The target is the Halobacterial output domain-containing protein from Halosimplex pelagicum.

Target sequence: MDGLSQECVAVRRTYDSTATNPSIAVLEALADIKNKRPEELSGPNQPRLYDKVDTDALDQLLTDSEDLTVSFQFEQYRIRVTERELTVTLE

Starting binder sequence: MTRTFRFESRRPGDSDRWFIELVIERRDGDIYVQVFRYDRETGERRELLEIRASSARSLDELIRVAALLVFRQ

The two are predicted to dock like this:
């Protein structure tokens, strides 16, 4: 990486993983980027978040943990999520 | 230090071409576990996810969790 590498941050937000499951927070952020409701992202013809990562395992891991970041690719986005923070960037 | 672990697919028919590779690396007080899907035929690696955790966490637990995150039953 040279010192001029660019990341386009589409969403950066905090959330409470005891109130909202991390997987739902990710889905809500993706819906916001696309100007859609979350239910419009999970249909029979749509790539789904749980096809890329086990959302039950993700939720359990992050709600029980501190100082742990899970990062993965979904569509053109890089998702980074912890027990209290969420970042979605374009890559 | 870097350590690599390989897991074959649990589904019949999948294990002949694809496997999951975990690459574990300690950096600056953190543990990084990267999970790749590896195509045996082409040598292509595709990153599925990465976990960054403090080095105080159990390596065995991080390996188990990484596998659970990428293997749907």
């Amino acid at each position: 990486m040279d010192g001029l590498s660019q990341e386009c941050v589409a969403v950066r937000r905090t959330y409470d993983s005891t109130a909202t499951n991390p997987s739902i927070a990710v889905l809500e952020a993706l819906a916001d980027i696309k100007n859609k409701r979350p239910e419009e992202l999970s249909g029979p013809n749509q790539p789904r978040l749980y096809d890329k990562v086990d959302t039950d395992a993700l939720d359990q891991l992050l709600t029980d943990s501190e100082d742990l970041t899970v990062s993965f690719q979904f569509e053109q986005y890089r998702i980074r999520v912890t027990e209290r923070e969420l970042t979605v960037t374009l890559e | 230090m870097t350590r690599t672990f390989r897991f074959e697919s649990r589904r019949p028919g999948d294990s002949d071409r694809w496997f999951i590779e975990l690459v574990i690396e300690r950096r600056d007080g953190d543990i990084y576990v990267q999970v790749f899907r590896y195509d045996r035929e082409t040598g292509e690696r595709r990153e599925l996810l990465e976990i960054r955790a403090s080095s105080a966490r159990s390596l065995d637990e991080l390996i188990r969790v990484a596998a659970l995150l990428v293997f749907r039953q």

All structures and binding effects described here come from computational predictions, and none has been measured.

## Variant 1: L69I

L69I, in the binder's helix, is expected to leave binding about the same, so the starting design remains the running best. Leucine nestles against target V53, A57 and L58 and makes a backbone hydrogen bond with D54. Isoleucine, which branches closer to the backbone, only grazes target K52 and D54. The contacts do not explain why so much can be lost at no evident cost.

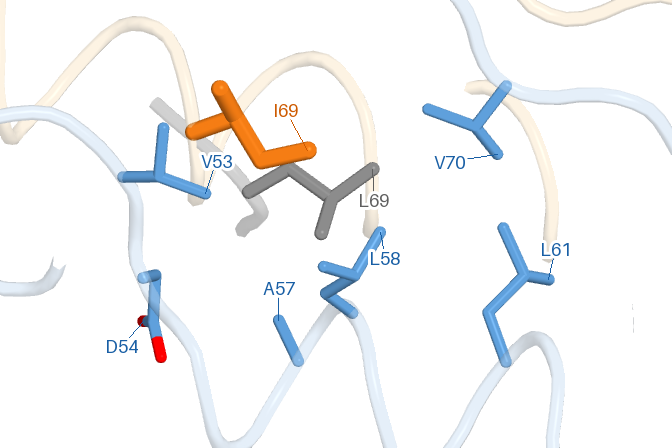
L69I near target V53, D54, A57 and L58, with the old side chain in gray, the new one in orange and target residues in blue. The close-ups each come from a single predicted structure, whose polar contacts are dashed; the text follows the consensus of the predictions, so the two can differ.

## Variant 2: S54P

In the binder's fourth strand, S54P is expected to help, and it becomes the running best. Serine hardly reaches target D67, whereas the proline ring rests against it. Nearby, binder R52 gains a salt bridge to D67 and a hydrogen bond to its backbone, although binder R57 loses its packing against target L68. Proline restricts the backbone, which may hold this end of the strand in a shape that suits the target's loop.

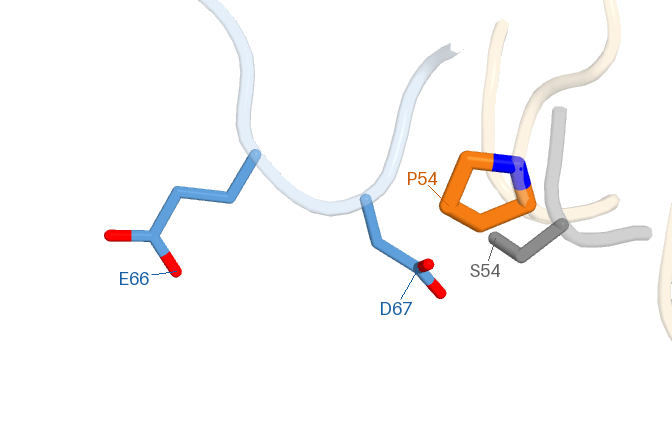
S54P beside target E66 and D67.

## Variant 3: L69R

L69R is expected to hurt badly and is dropped. Leucine's contacts with target V53, A57 and L58 and its backbone bond to D54 give way to a glancing touch on D54, and binder R52 loses its salt bridge to target D67. Isoleucine gave up the same local contacts harmlessly, so the likelier problem is placing a long, charged side chain against a hydrophobic patch.

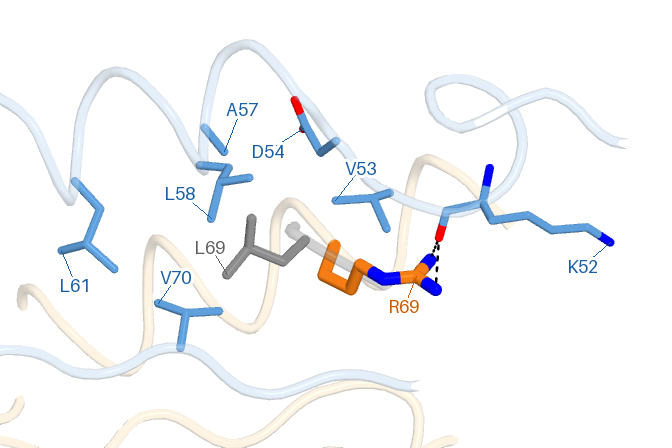
L69R with target V53, D54, A57, L58 and their neighbors.

## Variant 4: R52E

Reversing a charge on the fourth strand with R52E is expected to hurt, so arginine stays. Glutamate keeps the backbone pairing with target T69 but loses the additional hydrogen bond to that residue and all of arginine's contacts with target D67. Binder L49 and I51 also slip away from target V70 and L68. New salt bridges, from E52 to target R80 and from binder E50 to target R78, apparently cannot compensate.

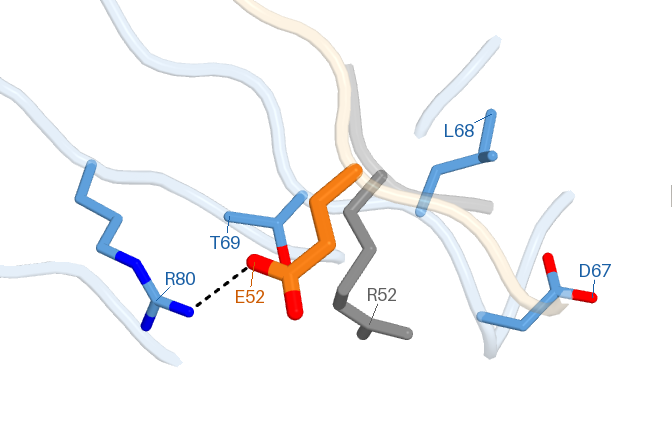
R52E among target D67, L68, T69 and R80.

## Variant 5: A53M

At the next position along the strand, A53M is expected to hurt and is not kept. Alanine and methionine both lie against target L68, so the longer side chain finds no new partner. Meanwhile, binder R52 loses its salt bridge and hydrogen bond to target D67. The extra bulk may push the strand away from the target's loop.

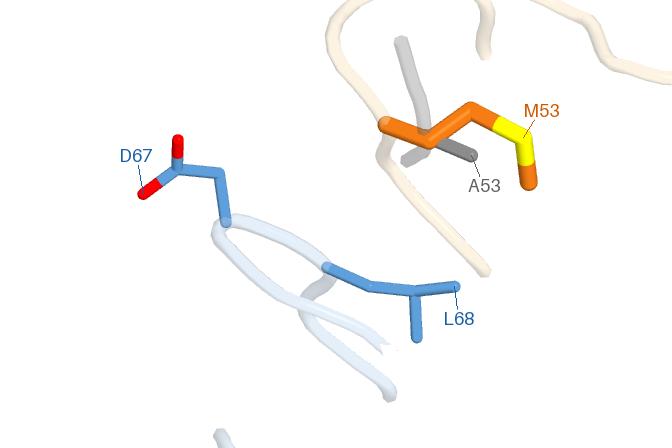
A53M next to target D67 and L68.

## Variant 6: R57S, L69V and Q73K

Together, R57S, L69V and Q73K are expected to hurt a great deal, and none is carried forward. In the loop before the binder's helix, serine gives up R57's hydrogen bond to target S65. Valine at 69 loses leucine's hydrophobic contacts and backbone bond, merely brushing target K52. Neither residue at the binder's C-terminal position 73 engages the target consistently. Binder R72 gains contact with target V53, but R52 loses its polar links to target D67. The damage cannot be assigned to any single substitution.

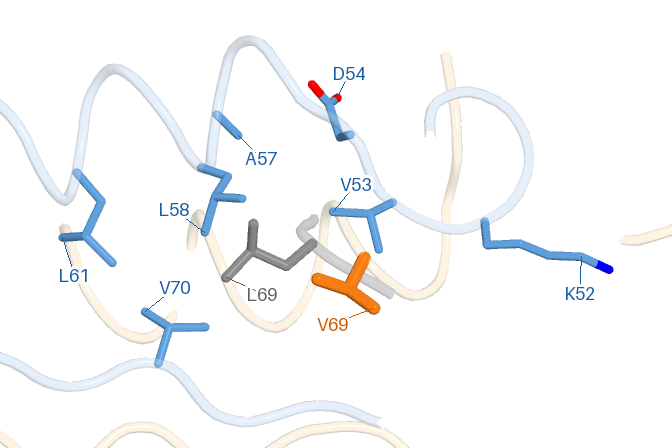
L69V with target K52, V53, A57, L58 and surrounding residues.

## Variant 7: R57L

The loop substitution R57L is expected to hurt, leaving the running best unchanged. Leucine cannot replace arginine's hydrogen bond to target S65 and makes only slight contact with target L68. Binder R52 again loses its polar links to target D67, while R72 picks up target V53. A long polar side chain probably suits the target's serine- and acid-rich loop better than a hydrophobic one.

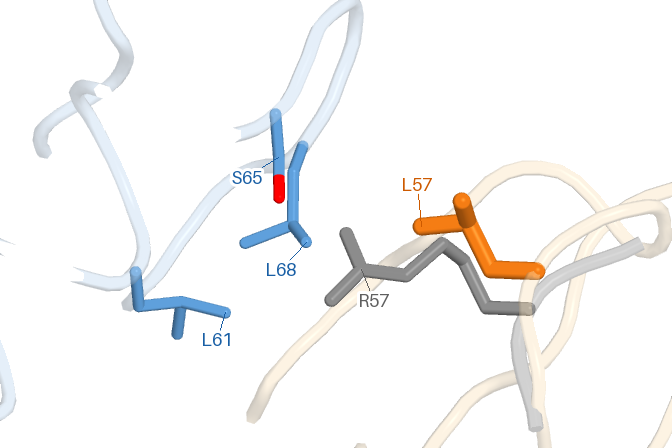
R57L near target L61, S65 and L68.

## Variant 8: L68F

Putting an aromatic ring into the binder's helix with L68F is expected to hurt, and leucine is retained. Both side chains only skim target D54 and A57, so the ring adds no useful packing. The salt bridge from binder R52 to target D67 disappears, perhaps through a small shift of the binder, but the local contacts offer no clear explanation.

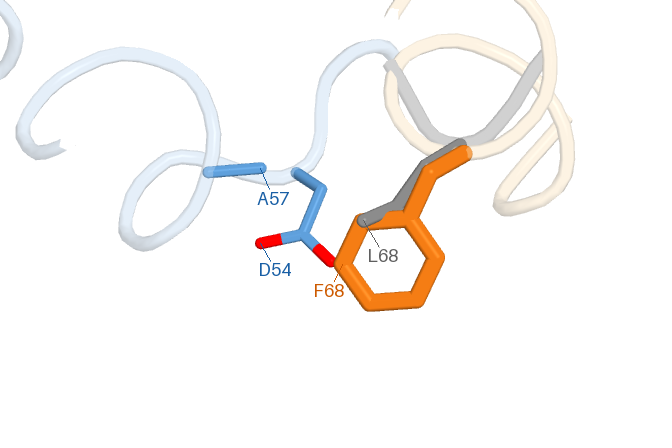
Binder substitution L68F opposite target D54 and A57.

## Variant 9: R52Y

R52Y is expected to hurt severely and is discarded. Tyrosine preserves the backbone pairing with target T69 and lies against that residue, but it loses the extra hydrogen bond to T69 and every contact with target D67. Binder L49 also parts from target V70. As with glutamate, arginine's polar contacts seem hard to replace, and a rigid ring may fit here even less easily.

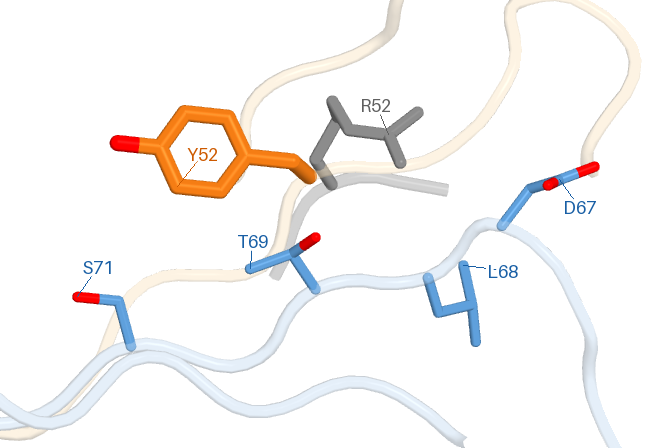
R52Y with target D67, L68, T69 and S71.

## Variant 10: A53L

A large penalty comes with A53L, which is expected to hurt and is set aside. Leucine contacts target L68 just as alanine does, while binder R52 loses its salt bridge to target D67. A new hydrogen bond from binder Q73 to the backbone of target D51 does not rescue the variant. Taken with methionine, this suggests that position 53 has little room for a large side chain, even a hydrophobic one.

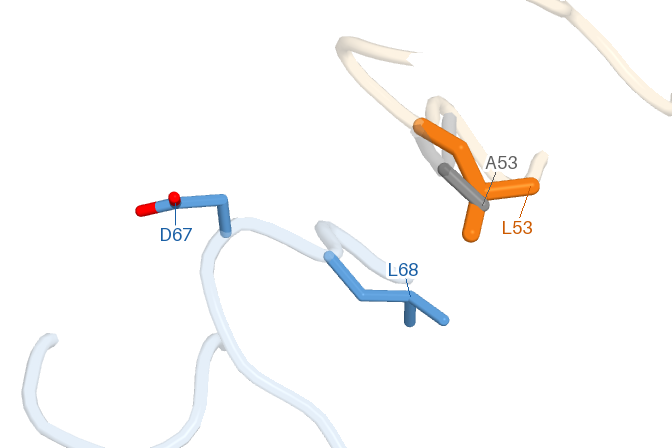
A53L beside target D67 and L68.

## Variant 11: F71P

F71P, in the loop after the binder's helix, is expected to help and joins S54P in the running best. Phenylalanine has no lasting contact with the target, but proline settles against target D51, K52 and V53. Binder L69 extends its packing to target V70, and R57 regains target L68. In exchange, binder L49 and I51 lose their packing, and R52 loses its hydrogen bond to the backbone of target D67. The compact ring probably shapes the tail so that it can lie close to the target.

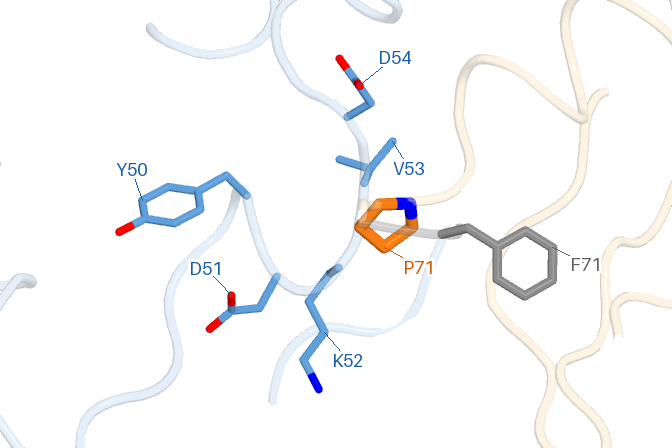
F71P with the target stretch from Y50 to D54.

## Variant 12: V65I

The conservative helix substitution V65I is expected to make little difference, so valine stays. Either residue sits against target L61, and the additional carbon seems to be tolerated without being useful. Binder R57 gains a salt bridge to target D67, with no evident overall benefit.

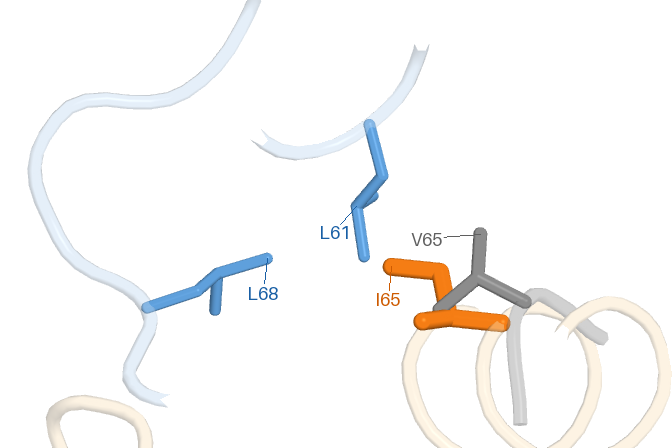
V65I near target L61 and L68.

## Variant 13: L48R

On the fourth strand, L48R is expected to hurt and is not adopted. Leucine lightly touches target K52 and F72, whereas arginine brings a positive charge close to target R78. The neighboring salt bridge from binder E47 to R78 is lost as well. Charge repulsion is the likely cause, and it appears to outweigh binder L49's new contacts with target V53 and F72.

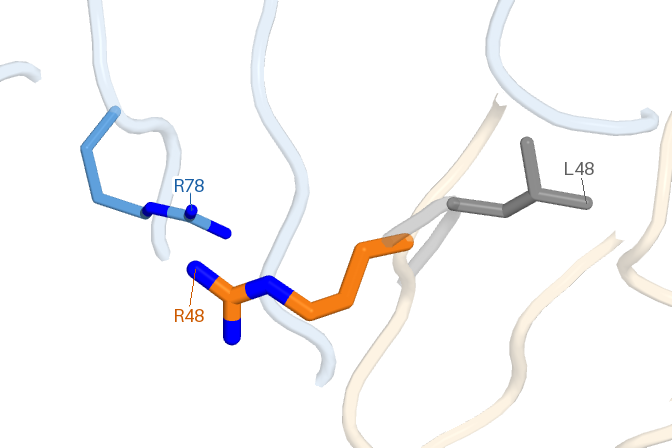
L48R and target R78.

## Variant 14: F5Y, Y38V and I51V

The combination of F5Y, Y38V and I51V is expected to help, and all three enter the running best. Binder positions 5 and 38, in the first and third strands, have no persistent target contact before or after. On the fourth strand, I51 grazes target T69 and V70, and valine adds only a faint touch on L68. These contacts do not explain the gain, and no one substitution can be credited.

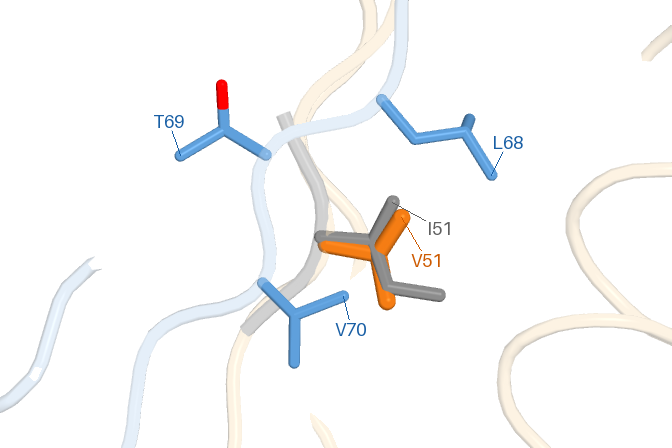
I51V alongside target L68, T69 and V70.

## Variant 15: R72P

Near the binder's C terminus, R72P is expected to neither help nor hurt, and the running best keeps arginine. Proline removes the salt bridge to target D54 and forms no stable contact of its own. That charge pair may contribute little, as is common for salt bridges on flexible tails.

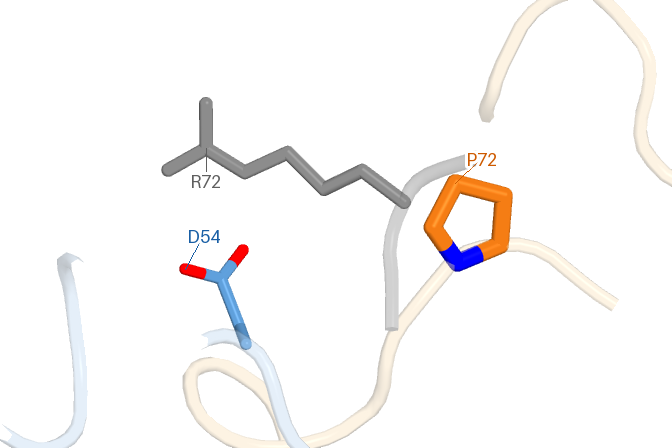
R72P near target D54.

## Variant 16: R52H

R52H is expected to hurt, so arginine is again retained. In the current running best, binder R52 engages target T69 through backbone pairing, packing and a further hydrogen bond. Histidine keeps the first two and loses the third. Glutamate and tyrosine lost that bond too, which suggests that arginine's reach and hydrogen bonding matter even without a salt bridge to target D67.

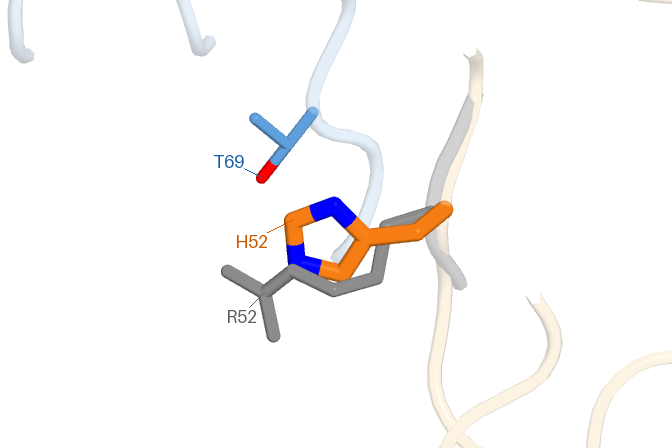
R52H against target T69.

## Variant 17: E47W

With E47W, on the fourth strand, binding is expected to stay about level, and the substitution is not carried forward. Glutamate's salt bridge to target R78 is replaced by a broad ring lying across target S71, F72, Q73 and R78. The added packing plausibly offsets the lost charge pair.

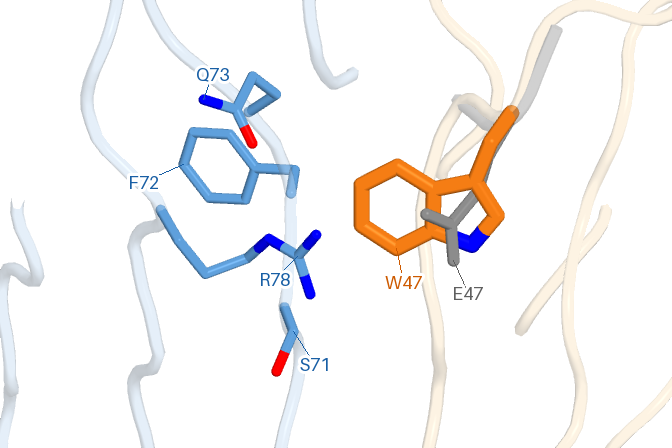
E47W over target S71, F72, Q73 and R78.

## What the predictions favor

The best design overall is variant 14, which carries F5Y, Y38V, I51V, S54P and F71P. It is predicted to bind far better than the starting design, and its interface is modelled with confidence.

Final binder sequence: MTRTYRFESRRPGDSDRWFIELVIERRDGDIYVQVFRVDRETGERRELLEVRAPSARSLDELIRVAALLVPRQ

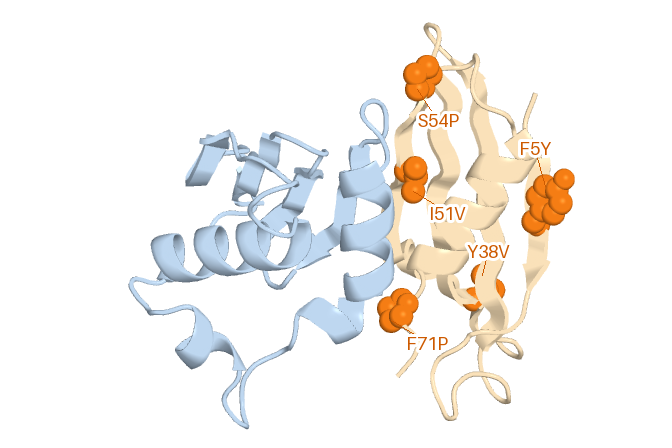
The final complex, with the target in pale blue, the binder in pale orange and side chains that differ from the start as orange spheres.

The predictions favor a binder that pairs a strand with the target's own, through backbone hydrogen bonds from binder E50 and R52 to target S71 and T69. Arginine is preferred at 52, where it makes an extra hydrogen bond to T69, and glutamate, tyrosine and histidine all fare worse. Alanine at 53, proline at 54 and arginine at 57 suit the target's loop, with the last two contacting target D67 in the final model.

Beside the strand, the binder's helix supplies aliphatic side chains. V65 meets target L61, and L69 covers target V53, A57, L58, L61 and V70, although isoleucine does about as well at either position. Proline at 71 extends the interface over target D51 to V53.

Peripheral charges look more negotiable. Binder E47 pairs with target R78, and binder R10 and R72 with target D54, but E47W and R72P are each predicted to cost little or nothing. The changes to avoid are bulk at binder position 53, an aromatic ring at 68, leucine at 57, and arginine either at 69, against the hydrophobic patch, or at 48, next to target R78.